# Questions at the interface of a Transposase IS200 family protein binder

The target is a Transposase IS200 family protein from the Bacteroidota/Chlorobiota group, and the binder is an 81-residue minibinder.

Target sequence: MPQSLSKVYVHITYSTKDHYPFLDSQIRPRIFEYLGGICKGLESYPIKIGGHIDHVHVLCLLSRKVSQMKLVEELKKQSLNGRKRLSPNIQNFPGKEDMVFFQ

Starting binder sequence: DLLARAARVEVDVGGERWIIILNGDDPYMREFLREALRDMAPGLSERARRALLRGLDRSFELARRRRSRSAEAVVRIRVRQ

Co-folded model of the target and the binder:
Amino acid sequence: MPQSLSKVYVHITYSTKDHYPFLDSQIRPRIFEYLGGICKGLESYPIKIGGHIDHVHVLCLLSRKVSQMKLVEELKKQSLNGRKRLSPNIQNFPGKEDMVFFQ
Amino acid sequence: DLLARAARVEVDVGGERWIIILNGDDPYMREFLREALRDMAPGLSERARRALLRGLDRSFELARRRRSRSAEAVVRIRVRQ
């Protein structure tokens, strides 16, 4: 049996917690760039990244080395870090806890 | 759970097999995918591209309807260039 040579494209969308509008027009392009870097770090080429004030869309070509679950987990986990780094006004939120801004 | 709601579309594009995993039901999804397909398959005719988009949209609709039934929605599309 020959090995599979299929290309696996994964479209992922997820929102901020309770659709809170964290992704304003100034931070949004920076978040998209950050998410693209995460995909590349997982050897999964980002085809297109978009979204609006309360959600993101990611379409990428999944690496043969990376599961769909790992990609989704990394994107959601790292989105919080990207938001903190790109918006000093919310860096080190009161309580200094990791807040779940994405669901 | 996100992946449990996903639609899986198997596409044959000129002998190359694609598997497209679609999750979510965001209202921007159709336009987002329309723009993305131009980058994924630049040699695809406009007729074939529209057929693929219709197939993807149908796959997503089936997945949405079957969400509570746990059945995986699989749609197979053959696109010839």

Every structure and every binding outcome here is a model's prediction, not a measurement, so experiments could tell a different story.

## Helix 1 around K48

Is the starting binder, which serves as the first current lead, improved by F32A?

It appears not; binding is predicted to worsen. F32 sits on the binder's helix 1, where its ring lies against a broad patch of the target: H11, K48, I49, G50, H57, V58 and L59. With A32, the model no longer places the residue confidently, so its new contacts can't be read. A likely reason is size: alanine is too small to cover what the phenyl ring covers. The current lead keeps F32.

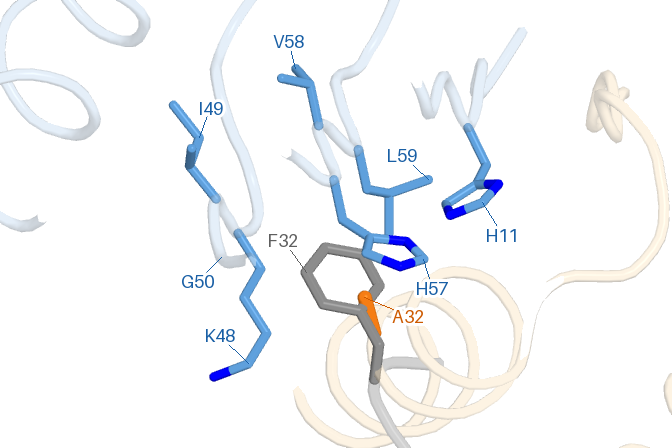
Close-up of F32A, laid onto the earlier design's pose, with the old side chain in gray, the new one in orange, and target residues including H11, K48, H57 and L59 in blue. Only one of the repeated predictions is pictured each time, with dashes for its possible hydrogen bonds; a bond that most other predictions lack is treated as absent in the text.

Does E35D strengthen the binding of the current lead to the target?

No, binding is predicted to stay about the same. E35, also on helix 1, rests against the target's K48, and D35 still does. Aspartate is one carbon shorter but carries the same negative charge, which probably explains why so little changes beside a positively charged lysine. Elsewhere, the binder's I19 loses its contact with S6, apparently at no real cost. This replacement is not carried forward.

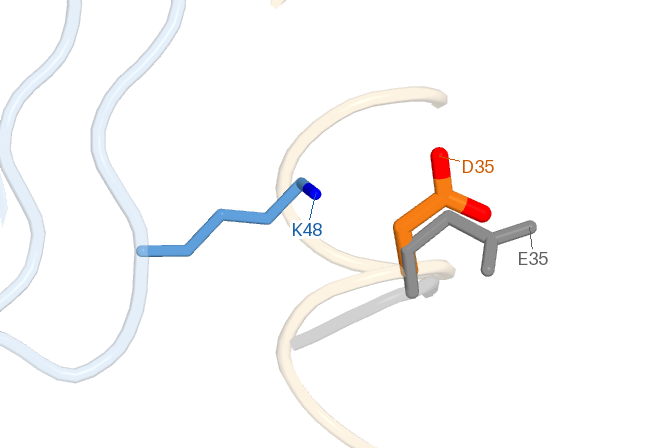
Close-up of E35D beside the target's K48.

Does the double replacement W18D and F32L damage binding to the target?

It does; binding is predicted to suffer badly. W18 is on strand 2 of the binder, where its large aromatic side chain lies over the target's K7 and Y9. F32 covers the patch from H11 to L59. In this candidate neither new residue is placed confidently. Swapping tryptophan for a small, charged aspartate plausibly removes greasy contact with Y9, but the two changes arrive together, so the loss can't be assigned to either. The current lead stays as it was.

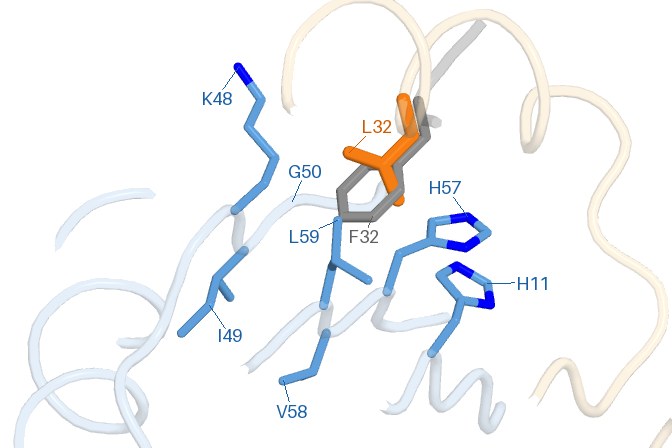
Close-up of F32L, with target residues including H11, K48, H57, V58 and L59.

## Strand 2 and the start of helix 1

Would I19V together with M29Y hurt how the current lead sticks to the target?

No, the prediction is for no real effect. On strand 2, I19 pairs with K7 and Y9 through backbone hydrogen bonds while its side chain touches S6. V19 keeps that pairing and leans on V8 instead. On helix 1, M29 sits against H11, whereas Y29 only grazes H11 and H57. Small contacts shift nearby: N23 gains a backbone pairing with T13, while W18 loses K7 and I20 loses Y9. The intact pairing at position 19 may help hold things steady, though the separate effects of the two replacements remain unknown. Neither is kept.

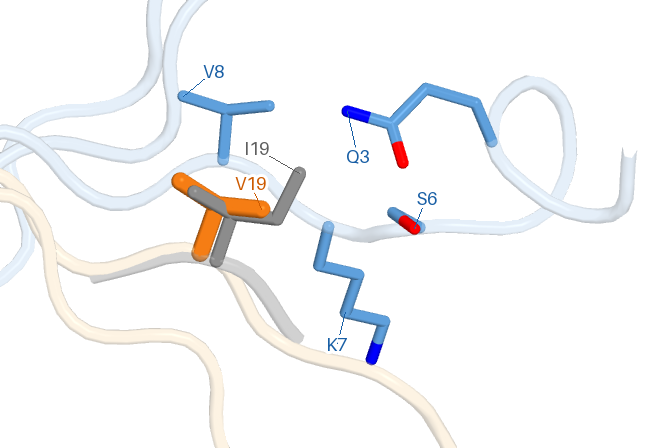
Close-up of I19V, with the target's S6, K7 and V8 among the residues drawn.

Does I20V weaken or strengthen binding to the target?

Neither; the prediction is steady. I20 lies on strand 2 with its side chain against the target's Y9. The slightly smaller V20 makes only light contact there. Both side chains are greasy and similar in size, so the model may simply see little difference between them. The current lead retains I20.

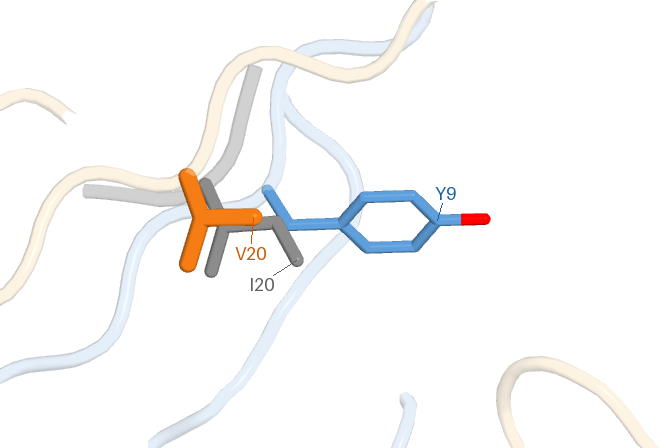
Close-up of I20V beside the target's Y9.

Is the current lead improved by Y28E?

It appears so; binding is predicted to be better. Y28 stands near the start of helix 1 and rests on the target's H55. E28 touches H55 and H57 only lightly, and F32 gives up its contact with V58, so a simple tally of contacts doesn't explain the gain. One possibility is charge: an acidic side chain can suit a neighborhood of histidines, which may carry positive charge. E28 is carried forward into the new current lead.

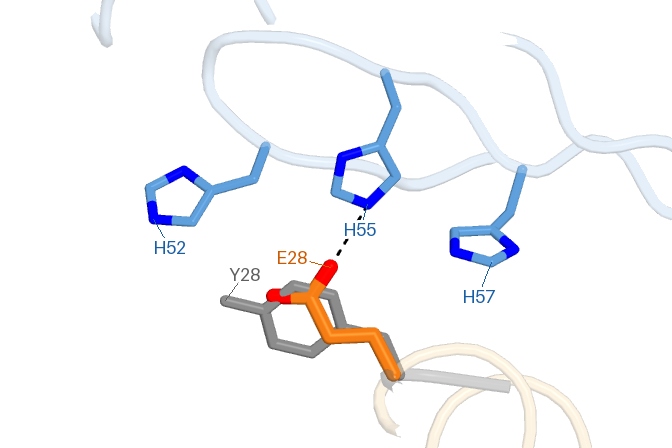
Close-up of Y28E, with the target's H52, H55 and H57.

## The loop at N23

Does N23P strengthen the binding of the current lead to the target?

No, binding is predicted to get much weaker. N23 sits in the loop that follows strand 2. Its backbone pairs with that of H11, its side chain hydrogen-bonds to the backbone of T13, and it also touches I12. P23 still lies against H11 and T13, but both kinds of hydrogen bond are gone. Proline's side chain has no hydrogen-bonding group and its ring restricts the backbone, which probably accounts for much of the loss. A new contact between the binder's L2 and the target's K76 doesn't make up for it. N23 remains in the current lead.

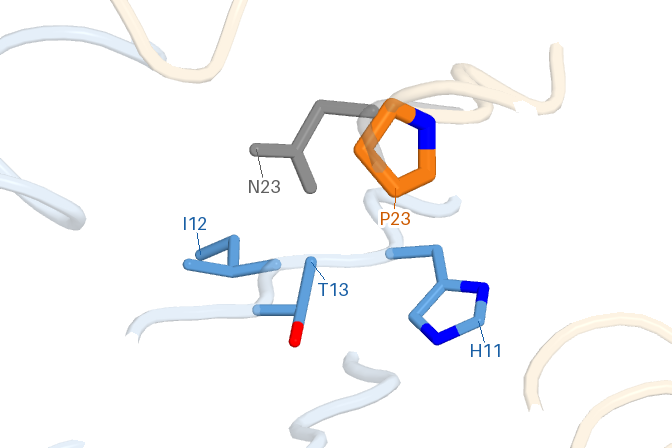
Close-up of N23P, with the target's H11, I12 and T13.

## Helix 1 from S29 to A36

Does A36E damage binding to the target?

It does; the predicted loss is large. A36 is a small residue on helix 1, tucked against the target's K48. An acid beside a lysine might look attractive on paper, yet the model can't place E36 with confidence. The likeliest problem is size, since glutamate is much bulkier than alanine and brings a charge into a spot that held a small, nonpolar side chain. The current lead keeps A36.

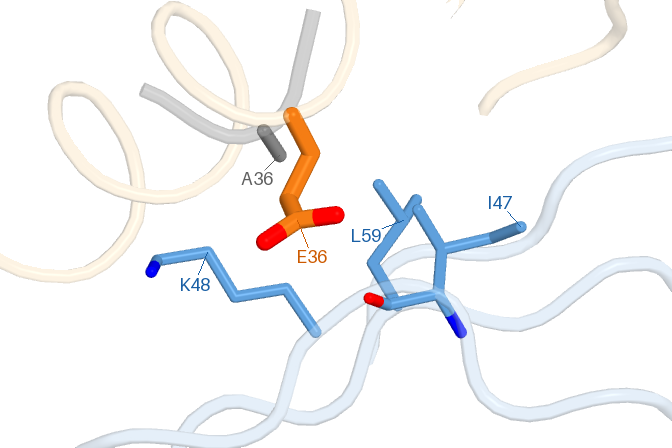
Close-up of A36E, laid onto the earlier design's pose, with the target's I47, K48 and L59.

Would E35R hurt how the current lead sticks to the target?

Yes, it's predicted to hurt. E35 rests against K48, while R35 hardly touches it. The replacement reverses the charge, setting a positive side chain near a positive lysine, and repulsion is a reasonable inference. It also fits with E35D, which kept the negative charge and left binding about level. Around it, L33 gains contact with L59 as M40 loses it. E35 stays.

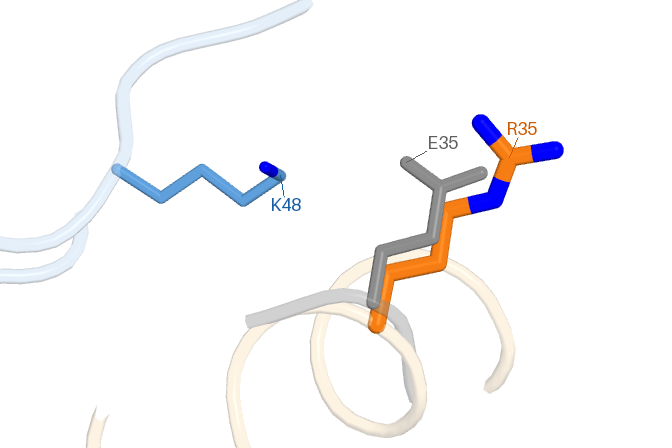
Close-up of E35R beside the target's K48.

Does the pair M29S and A51Q weaken or strengthen binding to the target?

It strengthens binding, according to the prediction. M29 lies against H11 from helix 1, and S29 makes only slight contact with H11, T13 and H57. Position 51, on helix 2, has no steady contact with the target before or after. Other residues settle in more closely: L2 reaches K76, L3 reaches M69 and E28 rests on H55, although E35 lets go of K48. A small polar serine may suit the polar H11, T13 and H57, but the replacements were not tested apart. Both S29 and Q51 join the current lead.

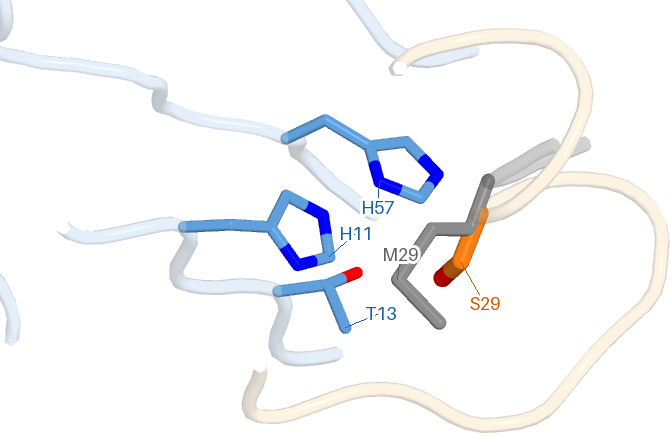
Close-up of M29S, with the target's H11, T13 and H57.

Is the current lead improved by F32K?

It appears not; binding is predicted to worsen. In this lead F32 covers H11, K48, I49, H57, V58 and L59, and K32 keeps only H57. The binder's S29 gains a hydrogen bond to T13, which evidently isn't enough. Lysine is long but charged, so it probably makes a poor stand-in for an aromatic ring over greasy residues, with the target's own K48 close by. F32 is retained.

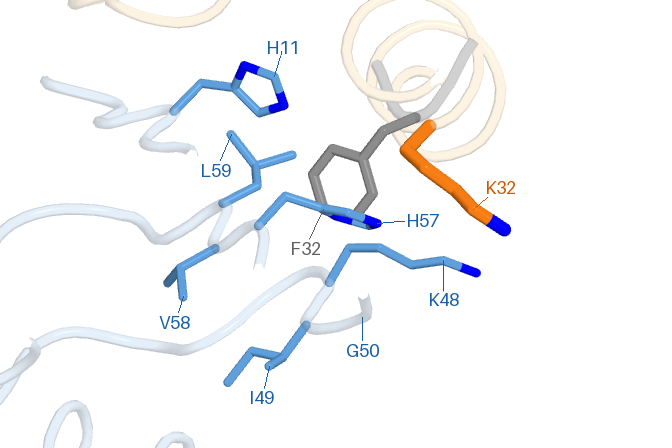
Close-up of F32K, with target residues including H11, K48, H57, V58 and L59.

## The L2 loop and the H11 side of helix 1

Does combining L2E with F32L strengthen the binding of the current lead to the target?

No, binding is predicted to become far weaker. L2, in the loop at the binder's start, lies against Y14, V72 and K76. E2 forms a salt bridge with K76 but gives up Y14 and V72. Meanwhile L32 holds only K48 and H57 out of the wide patch F32 covered, I19 loses S6 and L33 loses H11. The new charge pair seemingly can't repay the lost greasy contact, though how much each replacement costs is unresolved. The current lead is unchanged.

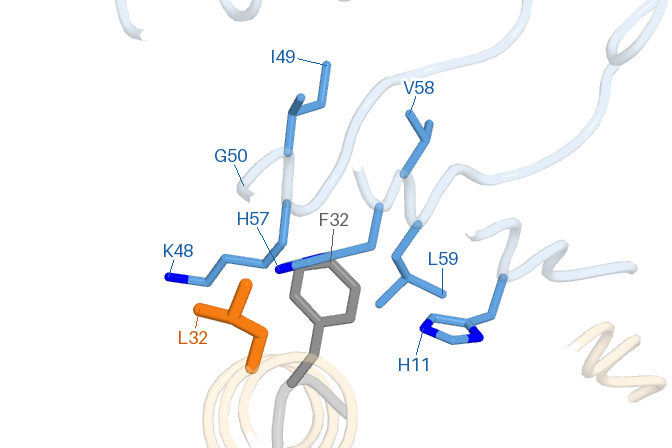
Close-up of F32L, with target residues including H11, K48, I49, H57, V58 and L59.

Does L33R damage binding to the target?

It doesn't; binding is predicted to improve. L33 is on helix 1, next to F32, and touches H11 and L59. R33 gives up L59 but stays against H11 and adds a hydrogen bond to it. That polar contact, which leucine cannot make, is a plausible source of the gain. Nearby, M40 picks up I47 and I21 drops V10. R33 is carried forward as part of the new current lead.

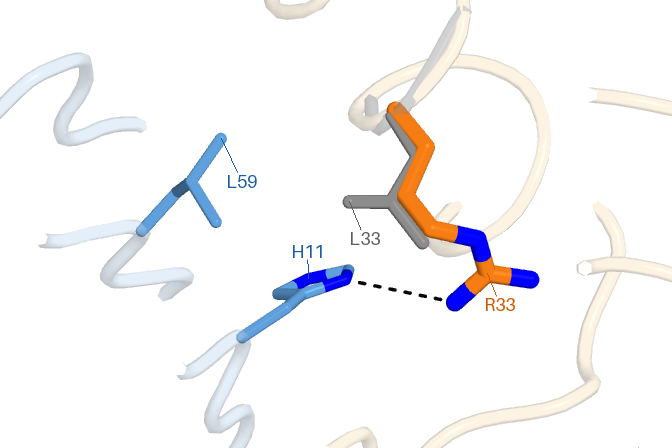
Close-up of L33R, with the target's H11 and L59.

## Strand 2 along K7, Y9 and H11

Would I21V hurt how the current lead sticks to the target?

No, there is likely no real effect, by the model's estimate. I21 pairs with Y9 and H11 through its backbone, and its side chain touches Q68. V21 preserves all of this and also touches V10. Valine is only a little smaller and just as nonpolar, so a level result is unsurprising. I21 stays in place.

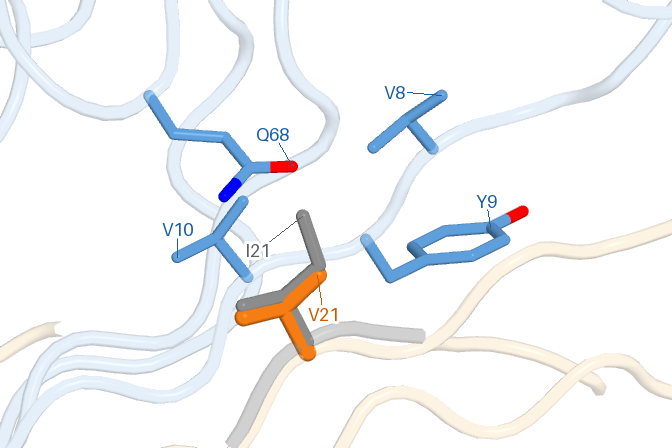
Close-up of I21V, with the target's V8, Y9, V10 and Q68.

Does E16D weaken or strengthen binding to the target?

Neither; it's predicted to hold steady. E16, at the beginning of strand 2, forms a salt bridge with K7. D16 has the same charge on a shorter side chain and shows no lasting contact with the target, perhaps because it falls short. Losing a salt bridge without a predicted penalty suggests that this one adds little. The current lead keeps E16.

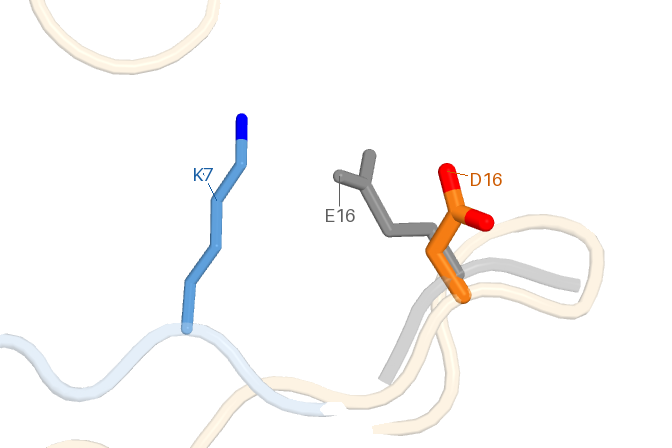
Close-up of E16D beside the target's K7.

Is the current lead improved by I20L?

It appears not; binding is predicted to worsen. I20 rests on Y9, and L20 only brushes it. Yet V20 also made light contact there and left binding about level, so that loss alone doesn't explain the result. Nor do the gains elsewhere: I21 touches V10, E28 hydrogen-bonds to H57 and E35 returns to K48. Leucine matches isoleucine in size and polarity but branches at a different point, which may matter here. I20 is kept.

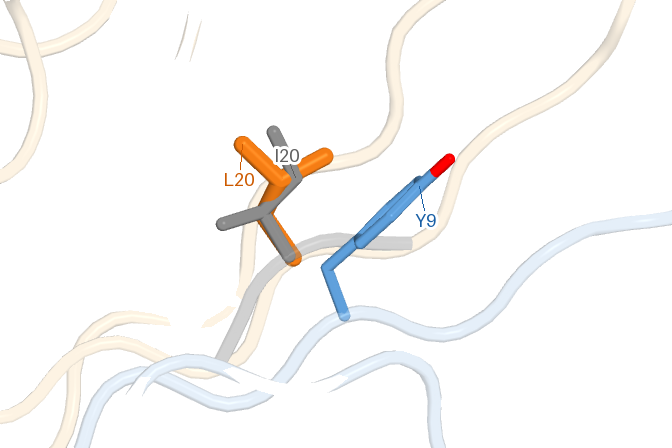
Close-up of I20L beside the target's Y9.

The best design overall is therefore the starting binder with Y28E, M29S, A51Q and L33R, and it is predicted to bind far better than the start.

Final binder sequence: DLLARAARVEVDVGGERWIIILNGDDPESREFRREALRDMAPGLSERARRQLLRGLDRSFELARRRRSRSAEAVVRIRVRQ

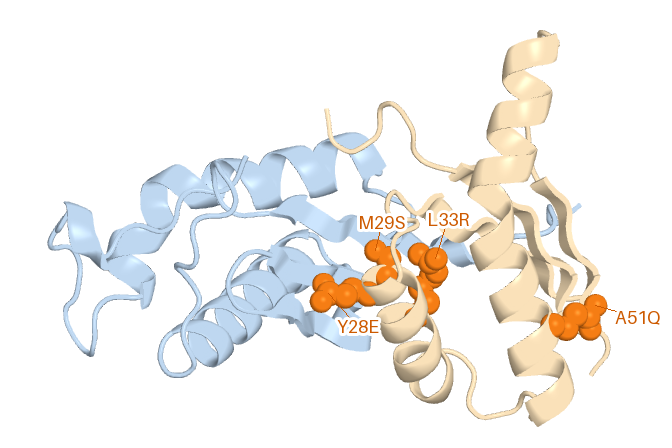
The whole final complex, with the target in pale blue, the binder in pale orange, and the side chains that differ from the start shown as orange spheres.

## What this target wants from a binder

What do the predictions favor? Above all, an aromatic ring at F32, spread over H11, K48, I49, H57, V58 and L59. Alanine and lysine are each predicted to be worse there, and leucine appears only in two poor combinations. Close by, A36 should stay small against K48, and position 35 favors a negative charge over a positive one, although its contact with K48 is not essential.

Strand 2 pairs its backbone with K7, Y9 and H11, and its side chains should stay nonpolar at 19, 20 and 21. Valine is tolerated at 20 and 21, and at 19 in a paired test, but leucine at 20 is not favored. N23 should keep its hydrogen bonds to H11 and T13, so proline is best avoided. The salt bridge from E16 to K7 looks dispensable.

Around the target's histidines, polar side chains do well: glutamate at 28, arginine at 33 and perhaps serine at 29, whose effect was never separated from A51Q. Greasy residues at L2 and W18 look sensible over Y14, V72 and Y9, but each was replaced only alongside F32, so their own importance remains open.